The target was an AcrR-family DNA-binding transcriptional regulator from Actinomycetes.

Target sequence: MILRVAERLFSERSIDAVSTREILKESGVNPAAIHYHFGSKPNLVEALLEARMSHLTERQDHWLRAVESAEAPEASEVIACFTRPITEIAHEPNGEFTVRFLAEAANHPGFMESYLAKSAAVFDRKLAAVSRITPGLTQDQRVAWTRFASTLAFRILGSRIYTSESGRHLPEIPKLEDQVAWFLRAAIPGGEA

Starting minibinder: MSDDSDDRDEFDDGDDSDDRVWVLRFMRRVFFELIEDMPDPTERKEIKMFLKAALRKYRKRIR

Structure prediction before any mutation:
Amino acid sequence: MILRVAERLFSERSIDAVSTREILKESGVNPAAIHYHFGSKPNLVEALLEARMSHLTERQDHWLRAVESAEAPEASEVIACFTRPITEIAHEPNGEFTVRFLAEAANHPGFMESYLAKSAAVFDRKLAAVSRITPGLTQDQRVAWTRFASTLAFRILGSRIYTSESGRHLPEIPKLEDQVAWFLRAAIPGGEA
Amino acid sequence: MSDDSDDRDEFDDGDDSDDRVWVLRFMRRVFFELIEDMPDPTERKEIKMFLKAALRKYRKRIR
Repeated sequence: MILRVAERLFSERSIDAVSTREILKESGVNPAAIHYHFGSKPNLVEALLEARMSHLTERQDHWLRAVESAEAPEASEVIACFTRPITEIAHEPNGEFTVRFLAEAANHPGFMESYLAKSAAVFDRKLAAVSRITPGLTQDQRVAWTRFASTLAFRILGSRIYTSESGRHLPEIPKLEDQVAWFLRAAIPGGEA
Repeated sequence: MSDDSDDRDEFDDGDDSDDRVWVLRFMRRVFFELIEDMPDPTERKEIKMFLKAALRKYRKRIR
């Protein structure tokens, strides 16, 4: 209850803009509950980050295991490891709050190191998968592509964007995911477009 | 001549080419903003080269 309320408020405004007092008011719990269970706002944010990264990691593990068990994975299957976990969470009830919170935490000066530490094992698995479909790249190029693709997928697929110059809305998430996947595939040197 | 006919089998026929042009411009803006935030200038340069090539292919695909 407290974590769900905090997540929504952080996603609507920002981690820094939301006080524990606002979280308590919106959740309707005893003011002592946050102090007793979390101790402080940074600890509350870390607890939320841990829970939501655990959820993301489970989805990433599902897609990565499929690639790791394949004798010769296709580029599209490897790229799905970057996109599908995010879009699956975004389609869950309140899932856009989760993705927005994670994207903010990944770039927040106070929580970025925690985010990177929690994502390190998945990053290594993504890099191994990318290496299998990029025989023409150096290892430094594979690392650069993997880091950029992880960041880009999160920022595009985790953002809810309603505005266009002519009042049009972005395509639905499945079509946006297809565009991102195509772009990532085309960004691999020597890759098919 | 446009490459739109080659791309239709891979896209929903209900998509308007204006929507794809808008998505291209949006993705381009986001990609270059993300590159500007990358701390390693060597890594940033390498990714820029990959992305510029991909953006060129994407513009060709949606035309």

Every structure and binding outcome here was predicted by computation, and none came from an experiment.

## Mutant 1: F26Y, L34N, E43W

In the starting design, our first parent, Phe26 touched target Ile161, Leu34 lay against target Phe148, Thr151, Leu152 and Arg155, and Glu43 formed a salt bridge with target Arg147. There was reason to expect much weaker binding from this mutant. No reliable pose emerged; putting polar asparagine against a largely greasy patch was one plausible cause.

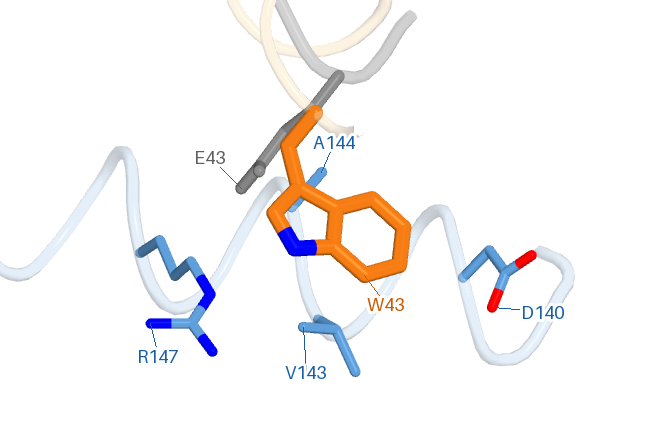
E43W near target Ala144 and Arg147, with the old side chain gray, the new one orange and target residues blue. These views use one predicted model apiece and draw its polar contacts as dashes; the text counts only contacts that most of the models share.

## Mutant 2: F31N, F50Q

Binder Phe31 rested on target Phe148, Leu152 and Phe183, and Phe50 on target Gln141 and Pro189. This variant was predicted to bind far less tightly than the parent. It could not be placed with confidence, perhaps because two amides could not replace the hydrophobic surface of two rings.

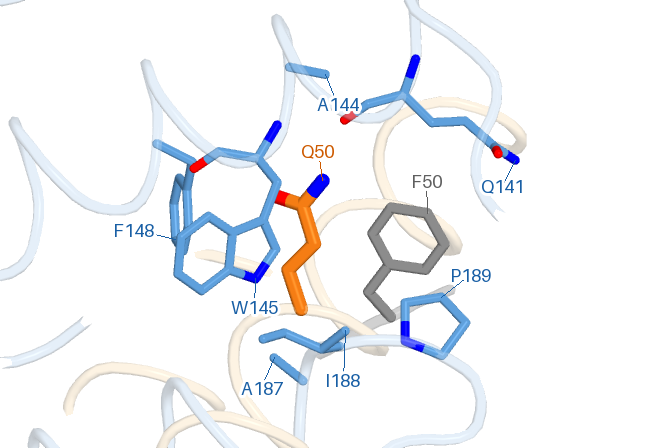
F50Q overlaid on the parent's pose, near target Gln141, Phe148 and Pro189.

## Mutant 3: I35V, E43I

Binder Ile35 only grazed target Phe148, while Glu43 touched target Ala144 and paired with Arg147. Applied to the parent, these mutations strongly disfavored modelled binding. The pose was uncertain; isoleucine could not pair with arginine, but that loss was not tested alone.

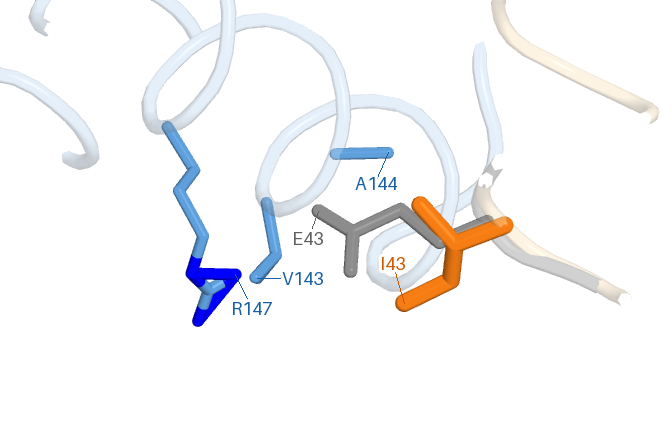
E43I overlaid on the parent's pose, near target Ala144 and Arg147.

## Mutant 4: F31P, A54Q

Binder Phe31 occupied its hydrophobic patch, and little Ala54 sat against target Phe183, Ala186 and Ala187. The computed effect on binding was highly unfavorable, with no trustworthy pose. Proline may have disrupted the binder's first helix, and glutamine may have been too large for alanine's space.

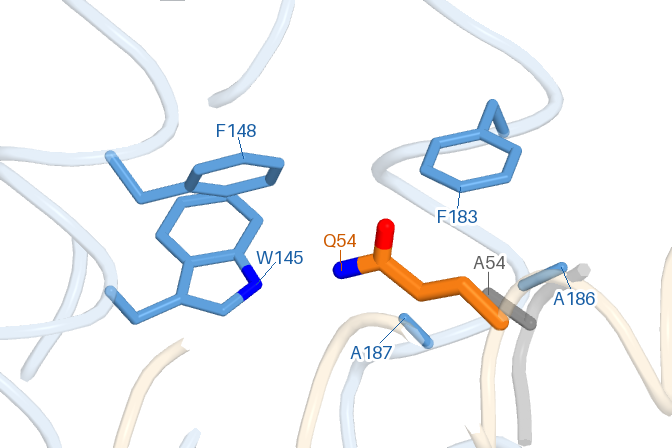
A54Q beside target Phe183, Ala186 and Ala187.

## Mutant 5: F11V, L55S

Binder Phe11 had no consistent target contact, and Leu55 leaned on target Phe183. Binding was expected to be about the same, so the parent stayed. Val11 made no lasting contact either, and Ser55 just brushed Phe183, suggesting that leucine's contact was dispensable.

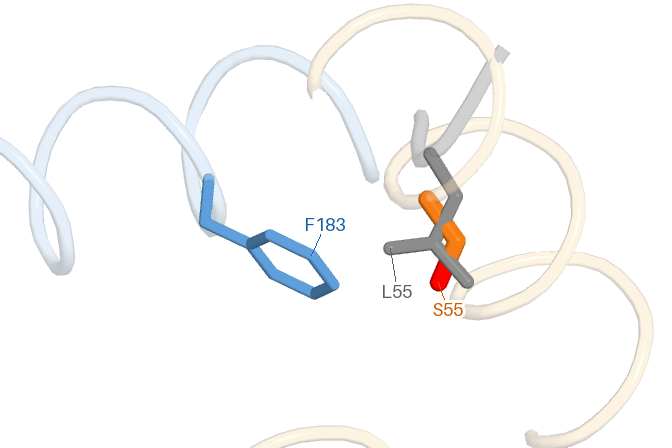
L55S beside target Phe183.

## Mutant 6: L34Y, D37N, A54V

Binder Leu34 and Asp37 both reached target Arg155, the aspartate only faintly, while Ala54 nestled against target Phe183. The mutant was predicted to bind less tightly than the parent. Its placement was unreliable, though crowding by tyrosine or valine was a reasonable guess.

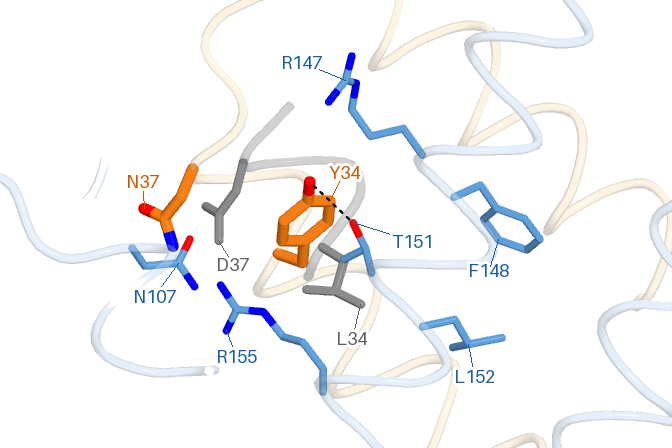
L34Y and D37N near target Phe148, Leu152 and Arg155.

## Mutant 7: L34K, E43D, Y58F

Here the binder's Leu34 and Glu43 changed alongside Tyr58, which touched target Trp182 and hydrogen-bonded to Gln179. Together the mutations disfavored predicted binding, leaving no dependable pose. Lysine may have been ill-suited to hydrophobic neighbors and the positive charge of target Arg155.

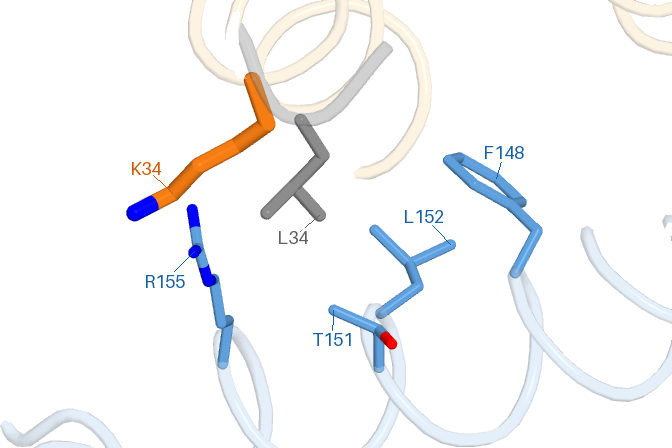
L34K overlaid on the parent's pose, among target Phe148, Thr151, Leu152 and Arg155.

## Mutant 8: E43P, L55M, R61K

Binder Glu43 paired with target Arg147, Leu55 met target Phe183, and Arg61 lay on target Trp182. The computed effect was roughly neutral, and the parent was retained. The pose shifted: Pro43 and Met55 lost steady contact, while Lys61 stayed on Trp182. The salt bridge therefore seemed dispensable, at least in this arrangement.

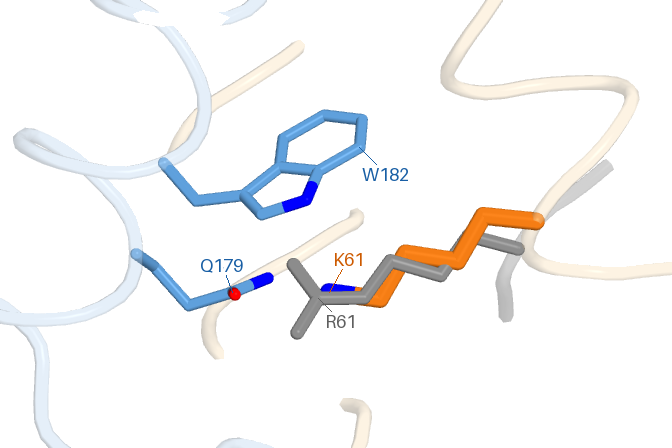
R61K near target Gln179 and Trp182.

## Mutant 9: F26L, E46M

Binder Phe26 touched target Ile161, and Glu46 hydrogen-bonded to target Gln141. There was reason to expect stronger binding, and this mutant became the parent. Leu26 now met target Ile156, Met46 spread across target Asp140, Gln141 and Ala144, and binder Phe50 gained target Ala144 and Phe148. Broader packing probably outweighed the lost hydrogen bond, though neither mutation could take sole credit.

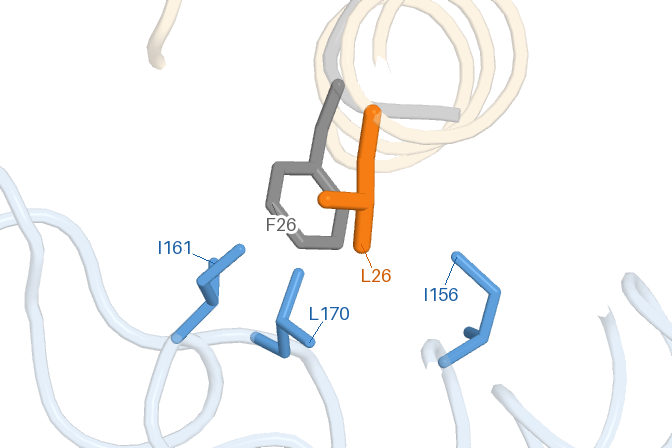
F26L among target Ile156, Ile161 and Leu170.

## Mutant 10: F50S, K57D, R61S

Binder Phe50 now contacted target Ala144, Trp145, Phe148 and Pro189. Lys57 and Arg61 lay on target Trp182, with Lys57 also hydrogen-bonding to the backbone of target Ala186. This variant was predicted to bind less tightly. Ser50 reached only target Ala187 and Pro189, Asp57 scarcely met Trp182, and Ser61 still touched it. Losing the ring's packing and lysine's reach probably both mattered.

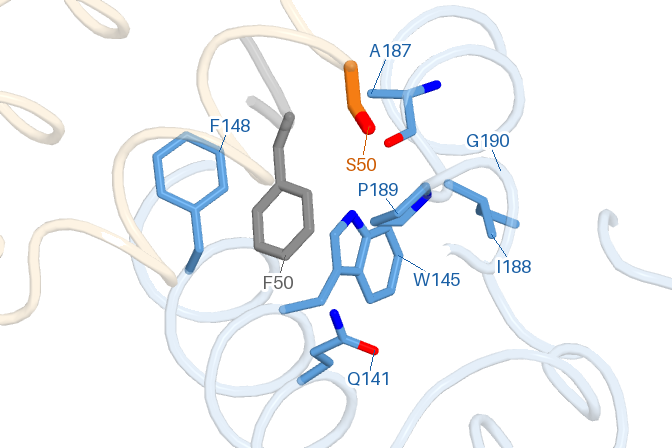
F50S near target Trp145, Phe148 and Pro189.

## Mutant 11: E33D, A53S, Y58L

Binder Glu33 formed a salt bridge with target Arg155, Ala53 skimmed target Ala186 and Ala187, and Tyr58 rested on target Trp182 and Phe183. These mutations favored modelled binding and were carried forward. Asp33 hydrogen-bonded to target Tyr162, Leu58 added target Ala186, and Ser53 hydrogen-bonded to the backbone of target Ala186 and Ile188. Serine may have helped by satisfying backbone groups exposed where that target helix ended.

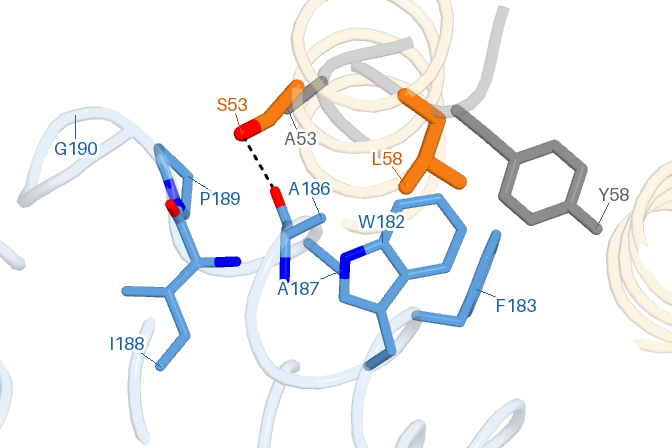
Y58L and A53S along target Trp182, Phe183, Ala186 and Ile188.

## Mutant 12: F31I, D33G, L58S

In this parent, Phe31 touched only target Phe148, Asp33 bonded to target Tyr162, and Leu58 covered target Trp182, Phe183 and Ala186. The computed effect on binding was favorable, giving us a new parent. Ile31 reached target Phe148, Leu152 and Phe183, whereas Gly33 lost contact and Ser58 kept only Trp182. A better hydrophobic fit at position 31 may have offset those losses.

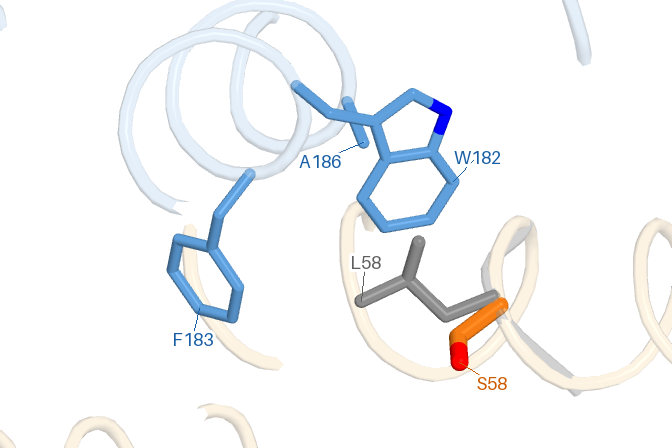
L58S near target Trp182, Phe183 and Ala186.

## Mutant 13: R20I, E43I, R61M

Binder Arg20 grazed target Gln179, Glu43 paired with target Arg147, and Arg61 touched target Trp182. Much weaker binding was expected. Ile20 lost contact, Ile43 hardly reached Arg147, and Met61 stayed on Trp182. The broken salt bridge may have contributed, but mutant 8 had tolerated its loss, so the contacts did not fully explain the drop.

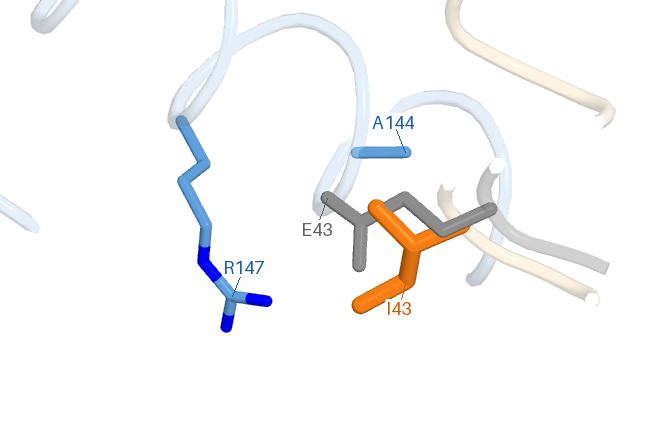
E43I beside target Ala144 and Arg147.

## Mutant 14: M38L, S53R

Met38, in the binder's loop, had no stable target contact, while Ser53 held its two hydrogen bonds to the target backbone. The mutant was predicted to bind more tightly and replaced the parent. Leu38 only brushed target Arg147, but Arg53 kept both bonds and lay along target Ala186, Ala187, Ile188 and Pro189. Its long side chain, combining packing with hydrogen bonding, was the likelier contributor.

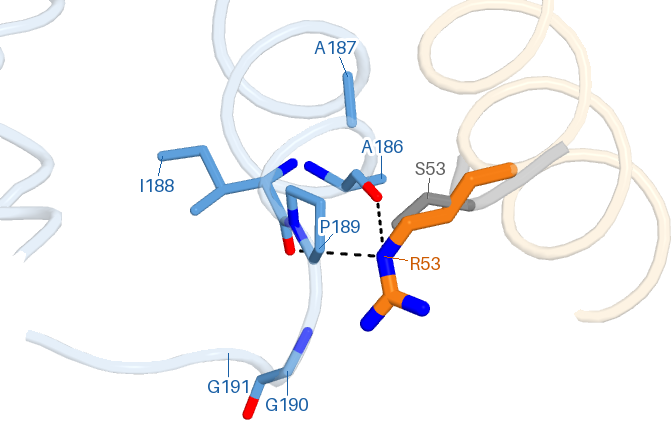
S53R along target Ala186, Ala187, Ile188 and Pro189.

## Mutant 15: V23F, V30S, L51M

Binder Val23 touched target Pro171, Leu176 and Gln179, Val30 met target Leu152 and Arg155, and Leu51 met target Phe183. The combination strongly disfavored predicted binding. Phe23 moved toward target Val180 and Phe183, Ser30 lost Leu152, and Met51 barely reached Phe183. Binder Met27 also lost Val180, and Asp19 its salt bridge to target Arg168, suggesting that the bulky ring displaced its neighbors.

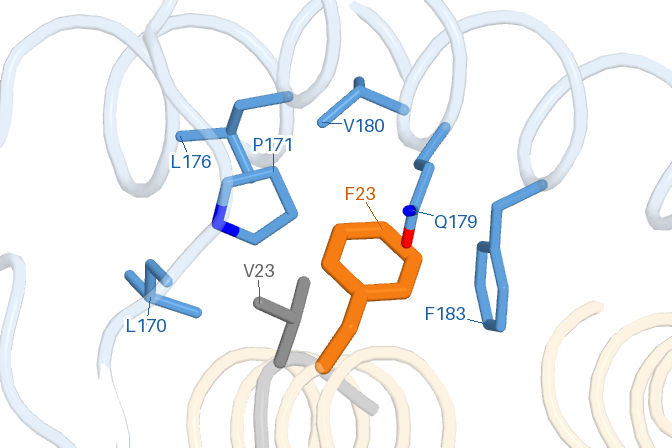
V23F among target Pro171, Leu176, Val180 and Phe183.

## Mutant 16: W22R, V23F

Binder Trp22 lay on the target loop at Ser164, His169 and Leu170, next to Val23 on target Pro171. The computed effect was highly unfavorable. Arg22 made no steady contact, and with Phe23 present, binder Asp19 and Met27 lost the same partners as before. That repetition pointed to crowding by phenylalanine, probably compounded by removing the tryptophan.

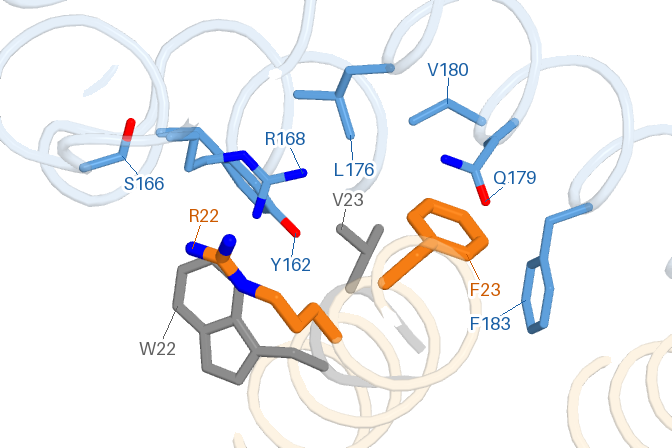
V23F and W22R near target Arg168, Leu176, Val180 and Phe183.

## What the predictions favored

The best design was mutant 14, with a confidently modelled interface and far better predicted binding than the start. It carried F26L, F31I, E33G, M38L, E46M, A53R and Y58S.

Final sequence: MSDDSDDRDEFDDGDDSDDRVWVLRLMRRVIFGLIEDLPDPTERKMIKMFLKRALRKSRKRIR

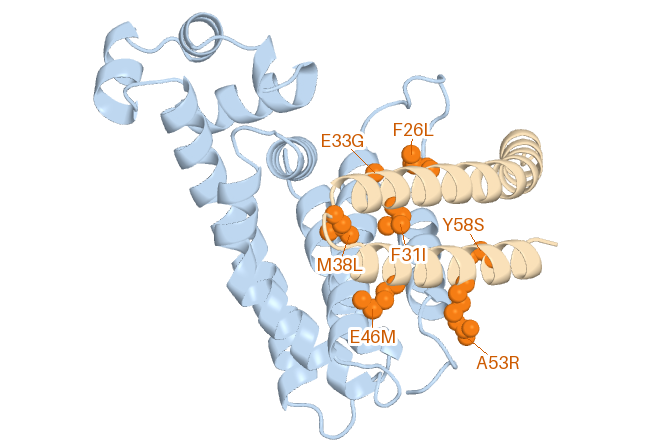
The final complex, with the target pale blue, the binder pale orange and side chains that differ from the start as orange spheres.

Because mutations always came in groups, the preferences at single positions remained inferences. The predictions favored a hydrophobic face against target Phe148, Leu152, Ile156 and Phe183. The binder's first helix supplied Leu26, Met27, Val30 and Ile31, flanked by Leu34, with Trp22 and a compact Val23 against the target loop. The second supplied Met46, Ile47, an aromatic Phe50 and a small Ala54.

At the edges, they favored Arg53 bonding to the target backbone, a long Lys57 on target Trp182, and acidic Asp19 and Glu43 facing target Arg168 and Arg147, although Glu43 was not always needed. Binder positions 33, 55 and 58 tolerated small side chains. The changes to avoid were polar replacements at 30, 31, 34 or 50, proline at 31, loss of Trp22, and extra bulk at 23, 34 or 54.